Designing a minibinder for Sporomusa NudJ

The target is the phosphatase NudJ from Sporomusa.

Target sequence: MHVSTLIERNGKILFVQEKKPQAYGQYNLPGGHLELGEDIIAGAKREVQEEVGFAVEPAGFLGVFEGASDNHYINFVFYAQAKAGDTPRPQADEILDCHWLAVADIEAMADAEFRNARRIRLIVREFQQGRVYPLPVLHRI

Starting binder sequence: SEPEAGYTEAEKAEIRELIAKIEALLAKADPDNEIVKSLRKMYKEGRDGKSIPLLRIVLNNLRAL

Predicted structure:
Amino acid sequence: MHVSTLIERNGKILFVQEKKPQAYGQYNLPGGHLELGEDIIAGAKREVQEEVGFAVEPAGFLGVFEGASDNHYINFVFYAQAKAGDTPRPQADEILDCHWLAVADIEAMADAEFRNARRIRLIVREFQQGRVYPLPVLHRI
Amino acid sequence: SEPEAGYTEAEKAEIRELIAKIEALLAKADPDNEIVKSLRKMYKEGRDGKSIPLLRIVLNNLRAL
């Protein structure tokens, strides 16, 4: 299971470029695998801190994005605002660079530039439509 | 970053309109409802940050109640 965060500042969305050989230079949202015993909000916050070097507080939940055709990919996606002083610092081992992209920039990019273009475009579309939900829809047992 | 340096007069007017609509709906909402409490927190964040996207999200959720 994976967690990702759409981090927004003034309508722009923060992307990371992947350093992994199979996805080298491809754009993705900050995120990664859940760790054992880690809840999905904690996982999302940890991945942001690790990959881009600043902390966010998730303000809402975009939803669950599922791909069942390959390795059964499940992605919990959060929404957060970056603060004015938040400057991305790429984690050198895994991240090539960080970029603030406007929606128009994302729409102009080729699908091959994204780690999973269908997922990313759907997430961005849900964000544009304001389909972000209050965190209490998520229940921790 | 300079979040407010980029806002047009139209965008500033939209922020004021969003705030007015949200305030009206919150005045009628059940303050003990957990979704309403969460939306108030989101609203404060959106208002303090002058975030049009977050204010629209709050309004959408208030209208869905």

Every structure and binding outcome described here comes from computation, with no experimental measurement behind it.

How does the p.Ser51Phe + p.Asn60Asp variant compare with the starting binder in predicted affinity? It falls far short. Binder Ser51, in a loop, hydrogen-bonds to target Gln81, while binder Asn60, in helix 3, only grazes target Gln129 and Gly130. Phenylalanine removes the hydroxyl and aspartate adds a negative charge. The variant cannot be placed reliably on the target, and either substitution could be responsible. The starting binder remains the incumbent, the design to beat.

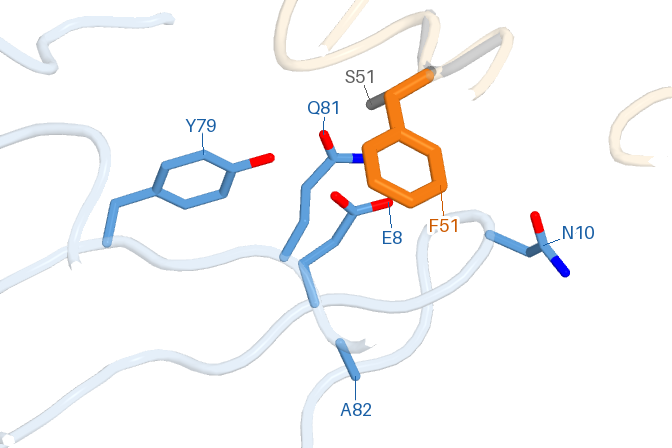
The p.Ser51Phe site near target Glu8, Tyr79 and Gln81, with the variant laid onto the earlier pose (old side chain gray, new one orange, target residues blue). Each close-up shows one of several predicted models, with close polar atoms joined by dashes; the description keeps to bonds found in a majority of the models.

Is the p.Pro3Ala + p.Leu54Tyr variant predicted to be a poorer binder than the incumbent? No, it is predicted to be a better one, and both substitutions carry forward. Binder loop position 3 makes no lasting contact either way. In helix 3, Leu54 rests against target Tyr79 and Gln81, and the longer tyrosine also reaches Ala59. Binder Pro53 loses touch with target Glu8, but binder Asn60 gains hydrogen bonds to the backbone of target Gln129 and Gly130. Tyrosine is the likelier contributor, though it is not tested alone.

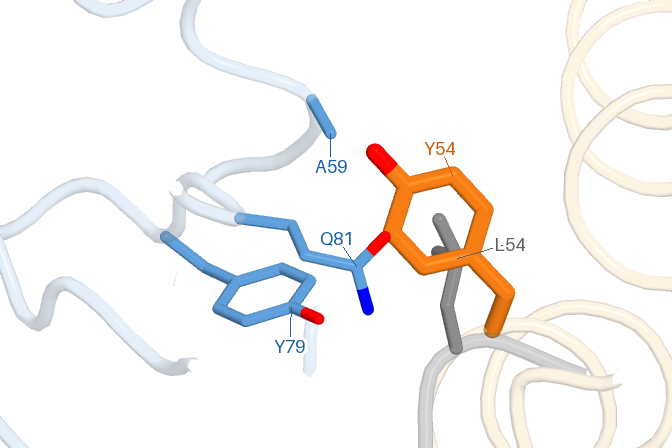
The p.Leu54Tyr substitution beside target Ala59, Tyr79 and Gln81.

Is the predicted effect of p.Glu2Met + p.Asn60Asp on affinity positive, negative or null? Strongly negative, so the incumbent stays. Binder Glu2 sits in a loop with no regular target contact, whereas Asn60 now bonds to the target backbone. Aspartate lacks asparagine's amide hydrogen-bond donor and could repel backbone carbonyls. No dependable pose emerges, and seeing this with both Asp60 variants casts suspicion on aspartate without isolating it.

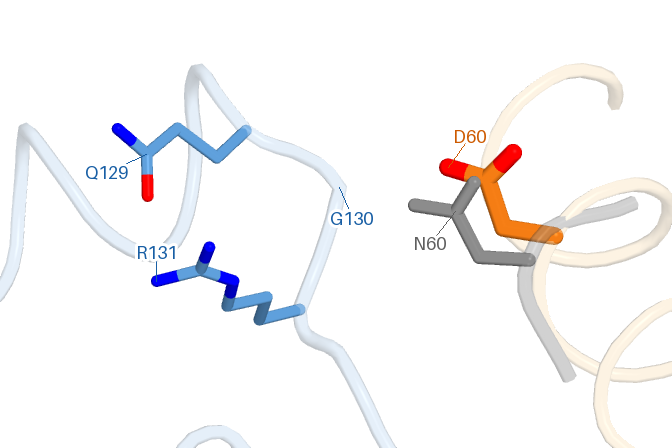
The p.Asn60Asp substitution with target Gln129, Gly130 and Arg131.

Is p.Ile35Met harmful or helpful to the modelled complex? Harmful, and it is dropped. Binder Ile35, in helix 2, lies against target Pro134, and so does methionine, so the contacts do not explain the loss. Possibly the stiffer, branched isoleucine fits the proline ring more snugly.

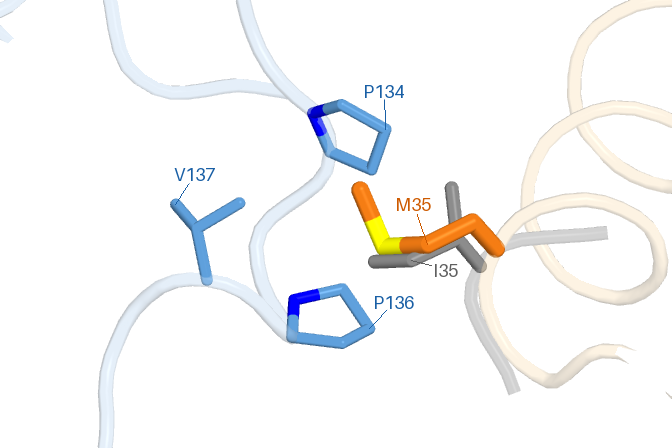
The p.Ile35Met substitution near target Pro134, Pro136 and Val137.

Should p.Tyr54Trp be a priority when choosing binders to make? No, predicted binding falls sharply. Binder Tyr54 nestles against target Ala59, Tyr79 and Gln81, but with tryptophan no trustworthy pose is found. The double ring may be too broad for this patch, and tyrosine stays.

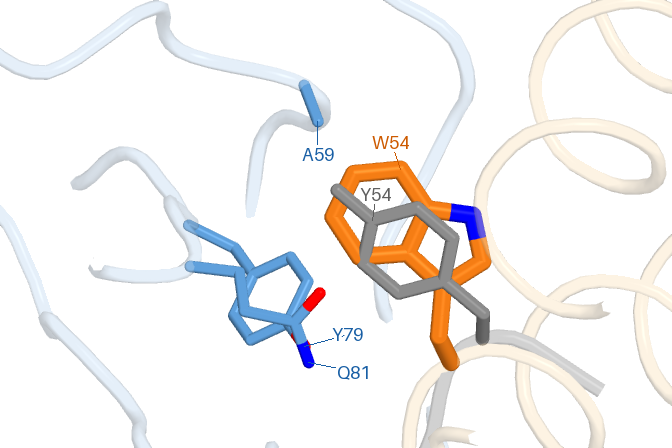
The p.Tyr54Trp substitution with target Ala59, Tyr79 and Gln81.

How does the p.Ile57Ala variant compare with the incumbent in predicted affinity? It outperforms it by a wide margin and takes its place. Binder Ile57, in helix 3, touches target Tyr79, Gly130 and Val132. Alanine keeps Gly130 and Val132, and the pose shifts. Binder Met42 now meets target Pro134, the backbone of binder Glu45 bonds to target Gln81, and binder Ser51 switches its hydrogen bond from Gln81 to target Glu8. Binder Tyr54 gives up its packing against target Ala59 and Gln81. A plausible reading is that isoleucine props the helix away from the target, while a small, helix-friendly methyl group lets the binder settle.

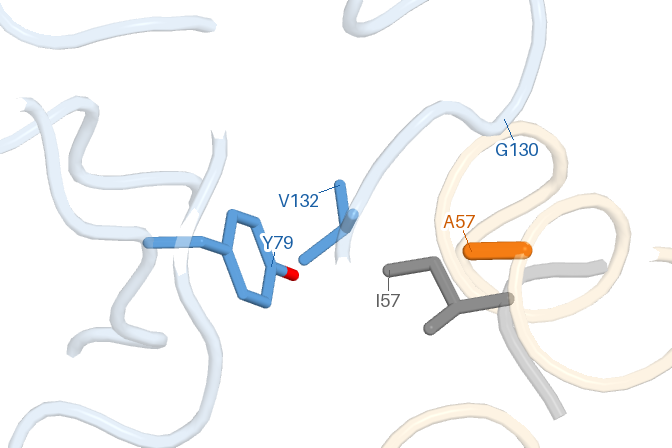
The p.Ile57Ala substitution beside target Tyr79, Gly130 and Val132.

Is the p.Ser51Pro + p.Ala57Ser variant predicted to be a poorer binder than the incumbent? Yes, much poorer, and neither substitution is kept. Binder Pro51 touches target Glu8 but cannot make serine's hydrogen bond. Binder Ser57 keeps alanine's contacts and adds hydrogen bonds to the target backbone from Gly130 to Val132. Binder Lys50 reaches target Gln81, but binder Glu45 loses its bond to Gln81, and binder Tyr54 loses its bond to the target Ala59 backbone and its contact with Val132. New hydrogen bonds evidently need not mean a better interface, though the blame here cannot be divided.

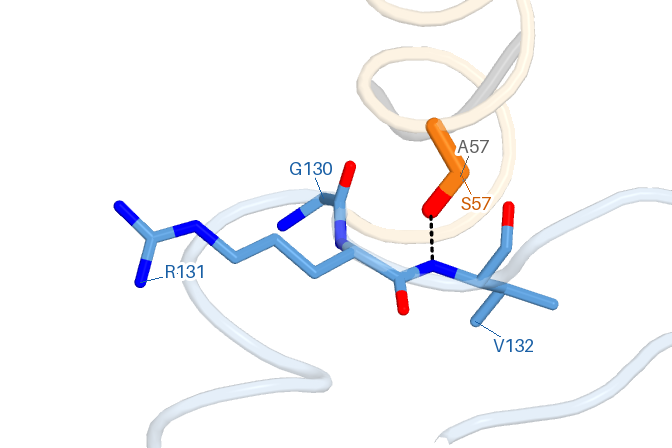
The p.Ala57Ser substitution with target Gly130, Arg131 and Val132.

Is the predicted effect of p.Met42Gln on affinity positive, negative or null? Strongly negative, so methionine stays. From helix 2, binder Met42 presses against target Pro134, whereas glutamine merely brushes Ala59, Pro134 and Leu135. The two side chains are similar in length, which suggests that this nonpolar patch needs hydrophobic character as well as reach.

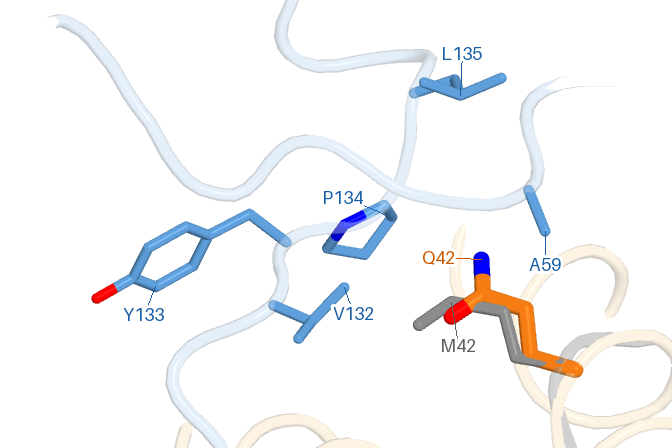
The p.Met42Gln substitution among target Ala59, Val132, Tyr133, Pro134 and Leu135.

Is p.Glu2Leu + p.Pro53Asn harmful or helpful to the modelled complex? Harmful, and the pair is set aside. Binder position 2 still has no stable contact. In helix 3, binder Asn53 lies against target Phe127 and Gln128 just as proline does, and binder Met42 gains a contact with target Val132. These contacts offer no clear reason for the decline.

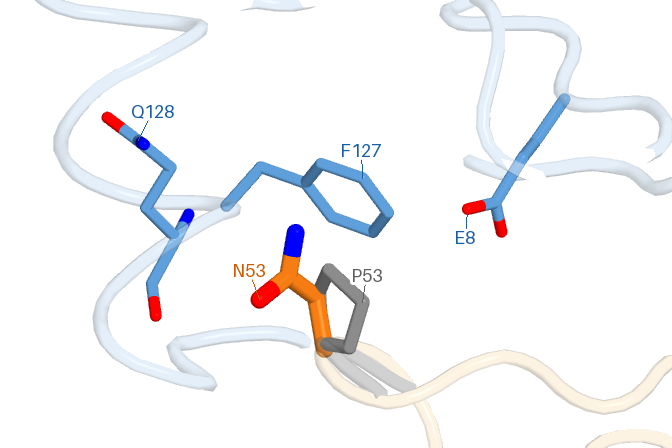
The p.Pro53Asn substitution near target Glu8, Phe127 and Gln128.

Should p.Glu45Asp + p.Tyr54Trp be a priority for making? No, predicted binding drops steeply and the incumbent holds. In helix 2, binder Glu45 bonds through its backbone to target Gln81, which aspartate scarcely reaches. Binder Trp54 keeps tyrosine's contacts with target Tyr79 and Val132 and spreads onto Ala59 and Gly60, but loses the hydrogen bond to the Ala59 backbone. Tryptophan also fares badly alone in the earlier pose, so its bulk is suspect, though aspartate may contribute.

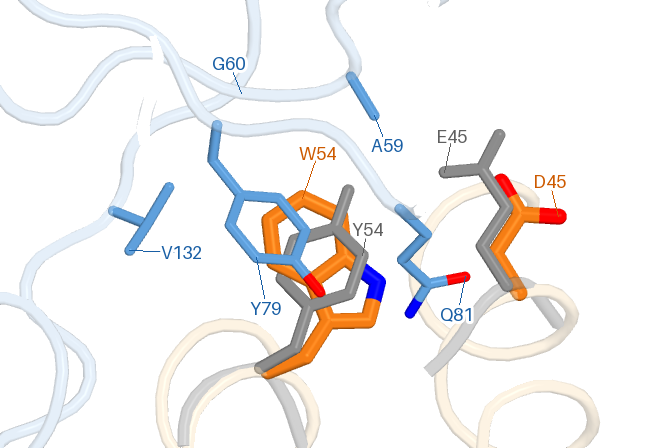
The p.Tyr54Trp and p.Glu45Asp substitutions with target Ala59, Gly60, Tyr79, Gln81 and Val132.

How does the p.Ser38Ala variant compare with the incumbent in predicted affinity? It matches it closely, and serine is retained. Either residue at this position in binder helix 2 rests on target Pro136, so the hydroxyl appears dispensable.

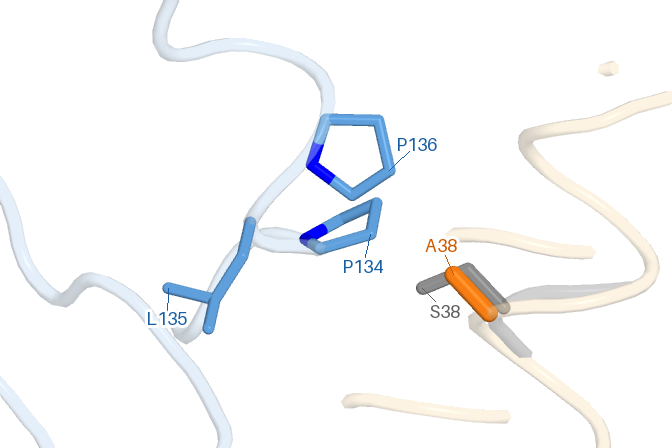
The p.Ser38Ala substitution near target Pro134, Leu135 and Pro136.

Is the p.Pro53Asn variant predicted to be a poorer binder than the incumbent? Yes, and it is not adopted. Again binder position 53 keeps its contacts with target Phe127 and Gln128, and binder Met42 picks up target Val132. This round shows that asparagine is enough to cause a decline without the change at position 2. Proline's rigid, nonpolar ring may both suit Phe127 and steady the start of helix 3.

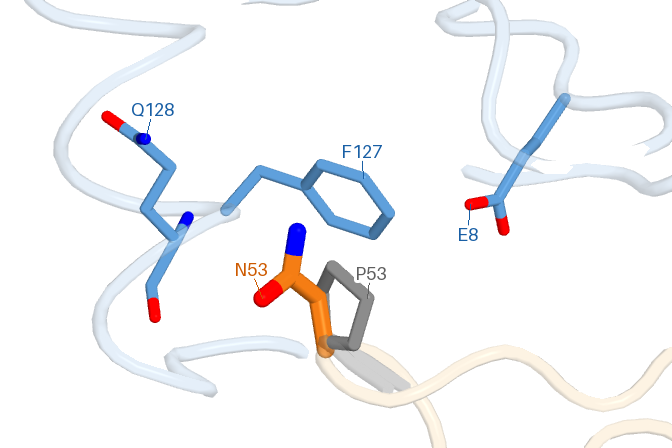
The p.Pro53Asn substitution with target Glu8, Phe127 and Gln128.

Is the predicted effect of p.Glu2Gln + p.Asn60Tyr on affinity positive, negative or null? Strongly negative, and both are discarded. Binder position 2 has no lasting contact before or after. Binder Tyr60 loses asparagine's hydrogen bonds to the backbone of target Gln129 and Gly130 and only skims Gly130 and Tyr133. A large ring probably cannot replace a compact amide against this target loop.

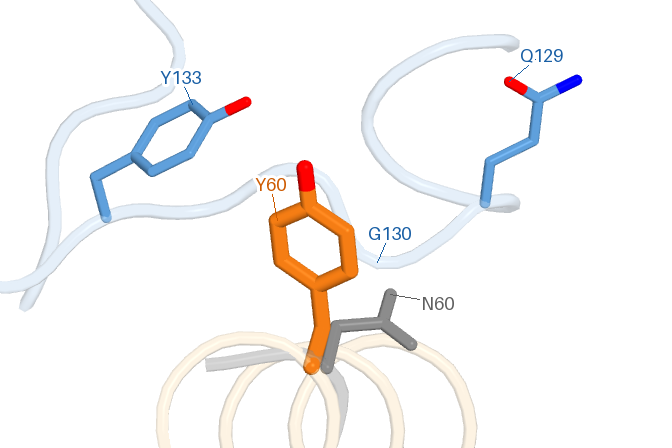
The p.Asn60Tyr substitution near target Gln129, Gly130 and Tyr133.

Is p.Glu2Gln + p.Ala5Glu harmful or helpful to the modelled complex? Neither; it is roughly neutral, and the incumbent stays. Both positions lie in the binder's opening loop and make no sustained target contact before or after. That Gln2 is tolerated here points to Tyr60 as the source of the previous round's loss.

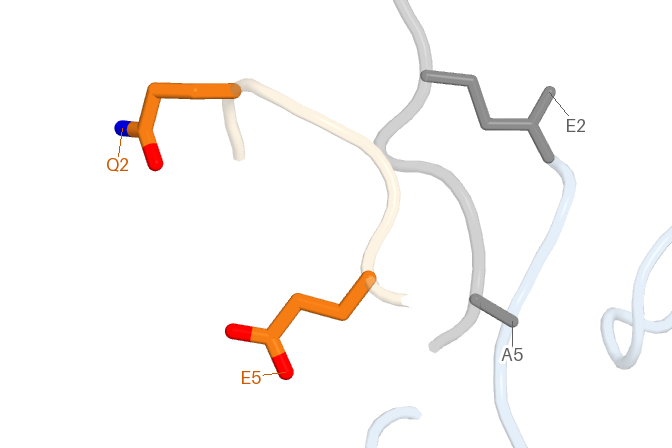
The p.Glu2Gln and p.Ala5Glu substitutions, with the old binder laid onto the new pose and no target residue close enough to draw.

Should p.Glu45Met + p.Pro53Leu be a priority for making? No, predicted binding is far weaker, and the pair is dropped. The substitutions replace binder Glu45, whose backbone bonds to target Gln81, and binder Pro53, which leans on target Phe127 and Gln128. The variant has no reliable pose to inspect. Losing proline's rigidity would fit the asparagine result, but methionine cannot be ruled out.

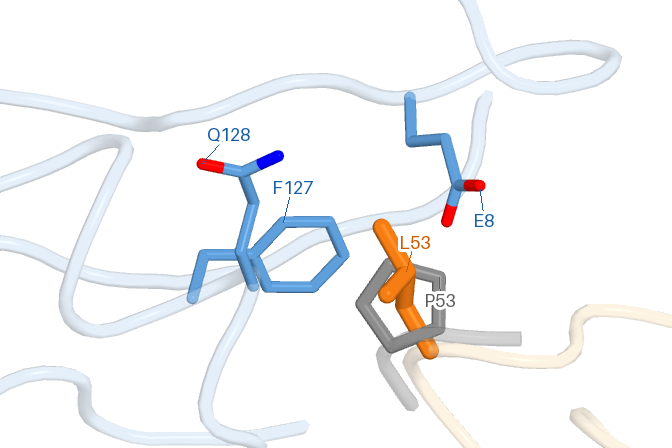
The p.Pro53Leu substitution near target Glu8, Phe127 and Gln128.

How does the p.Glu45Thr + p.Tyr54Leu variant compare with the incumbent in predicted affinity? It outperforms it, and both substitutions are kept. Binder Thr45 preserves the backbone hydrogen bond to target Gln81 and also packs against that residue. Binder Leu54 gives up tyrosine's bond to the target Ala59 backbone but still contacts Tyr79 and Val132, and binder Met42 extends onto target Val132 and Tyr133. Leucine, the starting residue, may suit the shifted pose, although neither substitution can be credited alone.

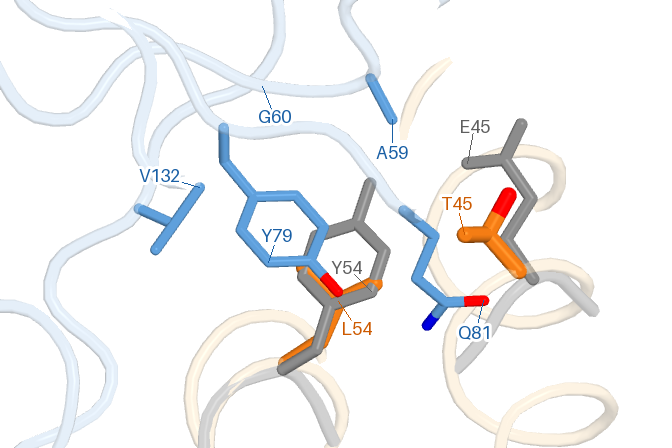
The p.Tyr54Leu and p.Glu45Thr substitutions with target Ala59, Gly60, Tyr79, Gln81 and Val132.

This design is the best of the series, with a confidently modelled interface and predicted binding far better than at the start. It carries p.Pro3Ala + p.Glu45Thr + p.Ile57Ala.

Final binder sequence: SEAEAGYTEAEKAEIRELIAKIEALLAKADPDNEIVKSLRKMYKTGRDGKSIPLLRAVLNNLRAL

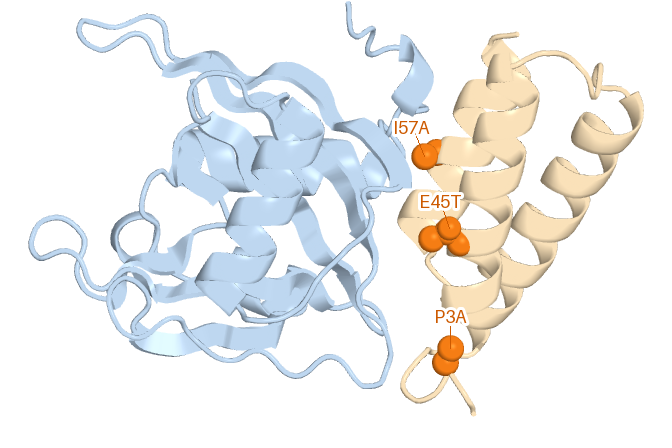
The whole final complex, with the target in pale blue, the binder in pale orange and side chains that differ from the start as orange spheres.

The predictions favor a binder whose helix 2 covers the target stretch from Val132 to Pro136 with mostly nonpolar side chains: Ile35, Leu39 and Met42, plus a small residue at 38. In binder helix 3, they favor Pro53 against target Phe127 and Gln128, leucine or tyrosine at 54 against target Tyr79 and, most clearly, a small alanine at 57 against target Gly130 and Val132.

Polar contacts complete the modelled fit. Binder Arg56, Asn60 and Asn61 bond to the target backbone at Gln128, Gln129, Gly130 and Val132, binder Ser51 bonds to target Glu8, and binder Thr45 meets target Gln81. The predictions argue against methionine at binder position 35, glutamine at 42, asparagine at 53, tryptophan at 54 and isoleucine at 57. Less directly, since these changes come only in pairs, they also discourage replacing Ser51 or putting aspartate or tyrosine in place of Asn60.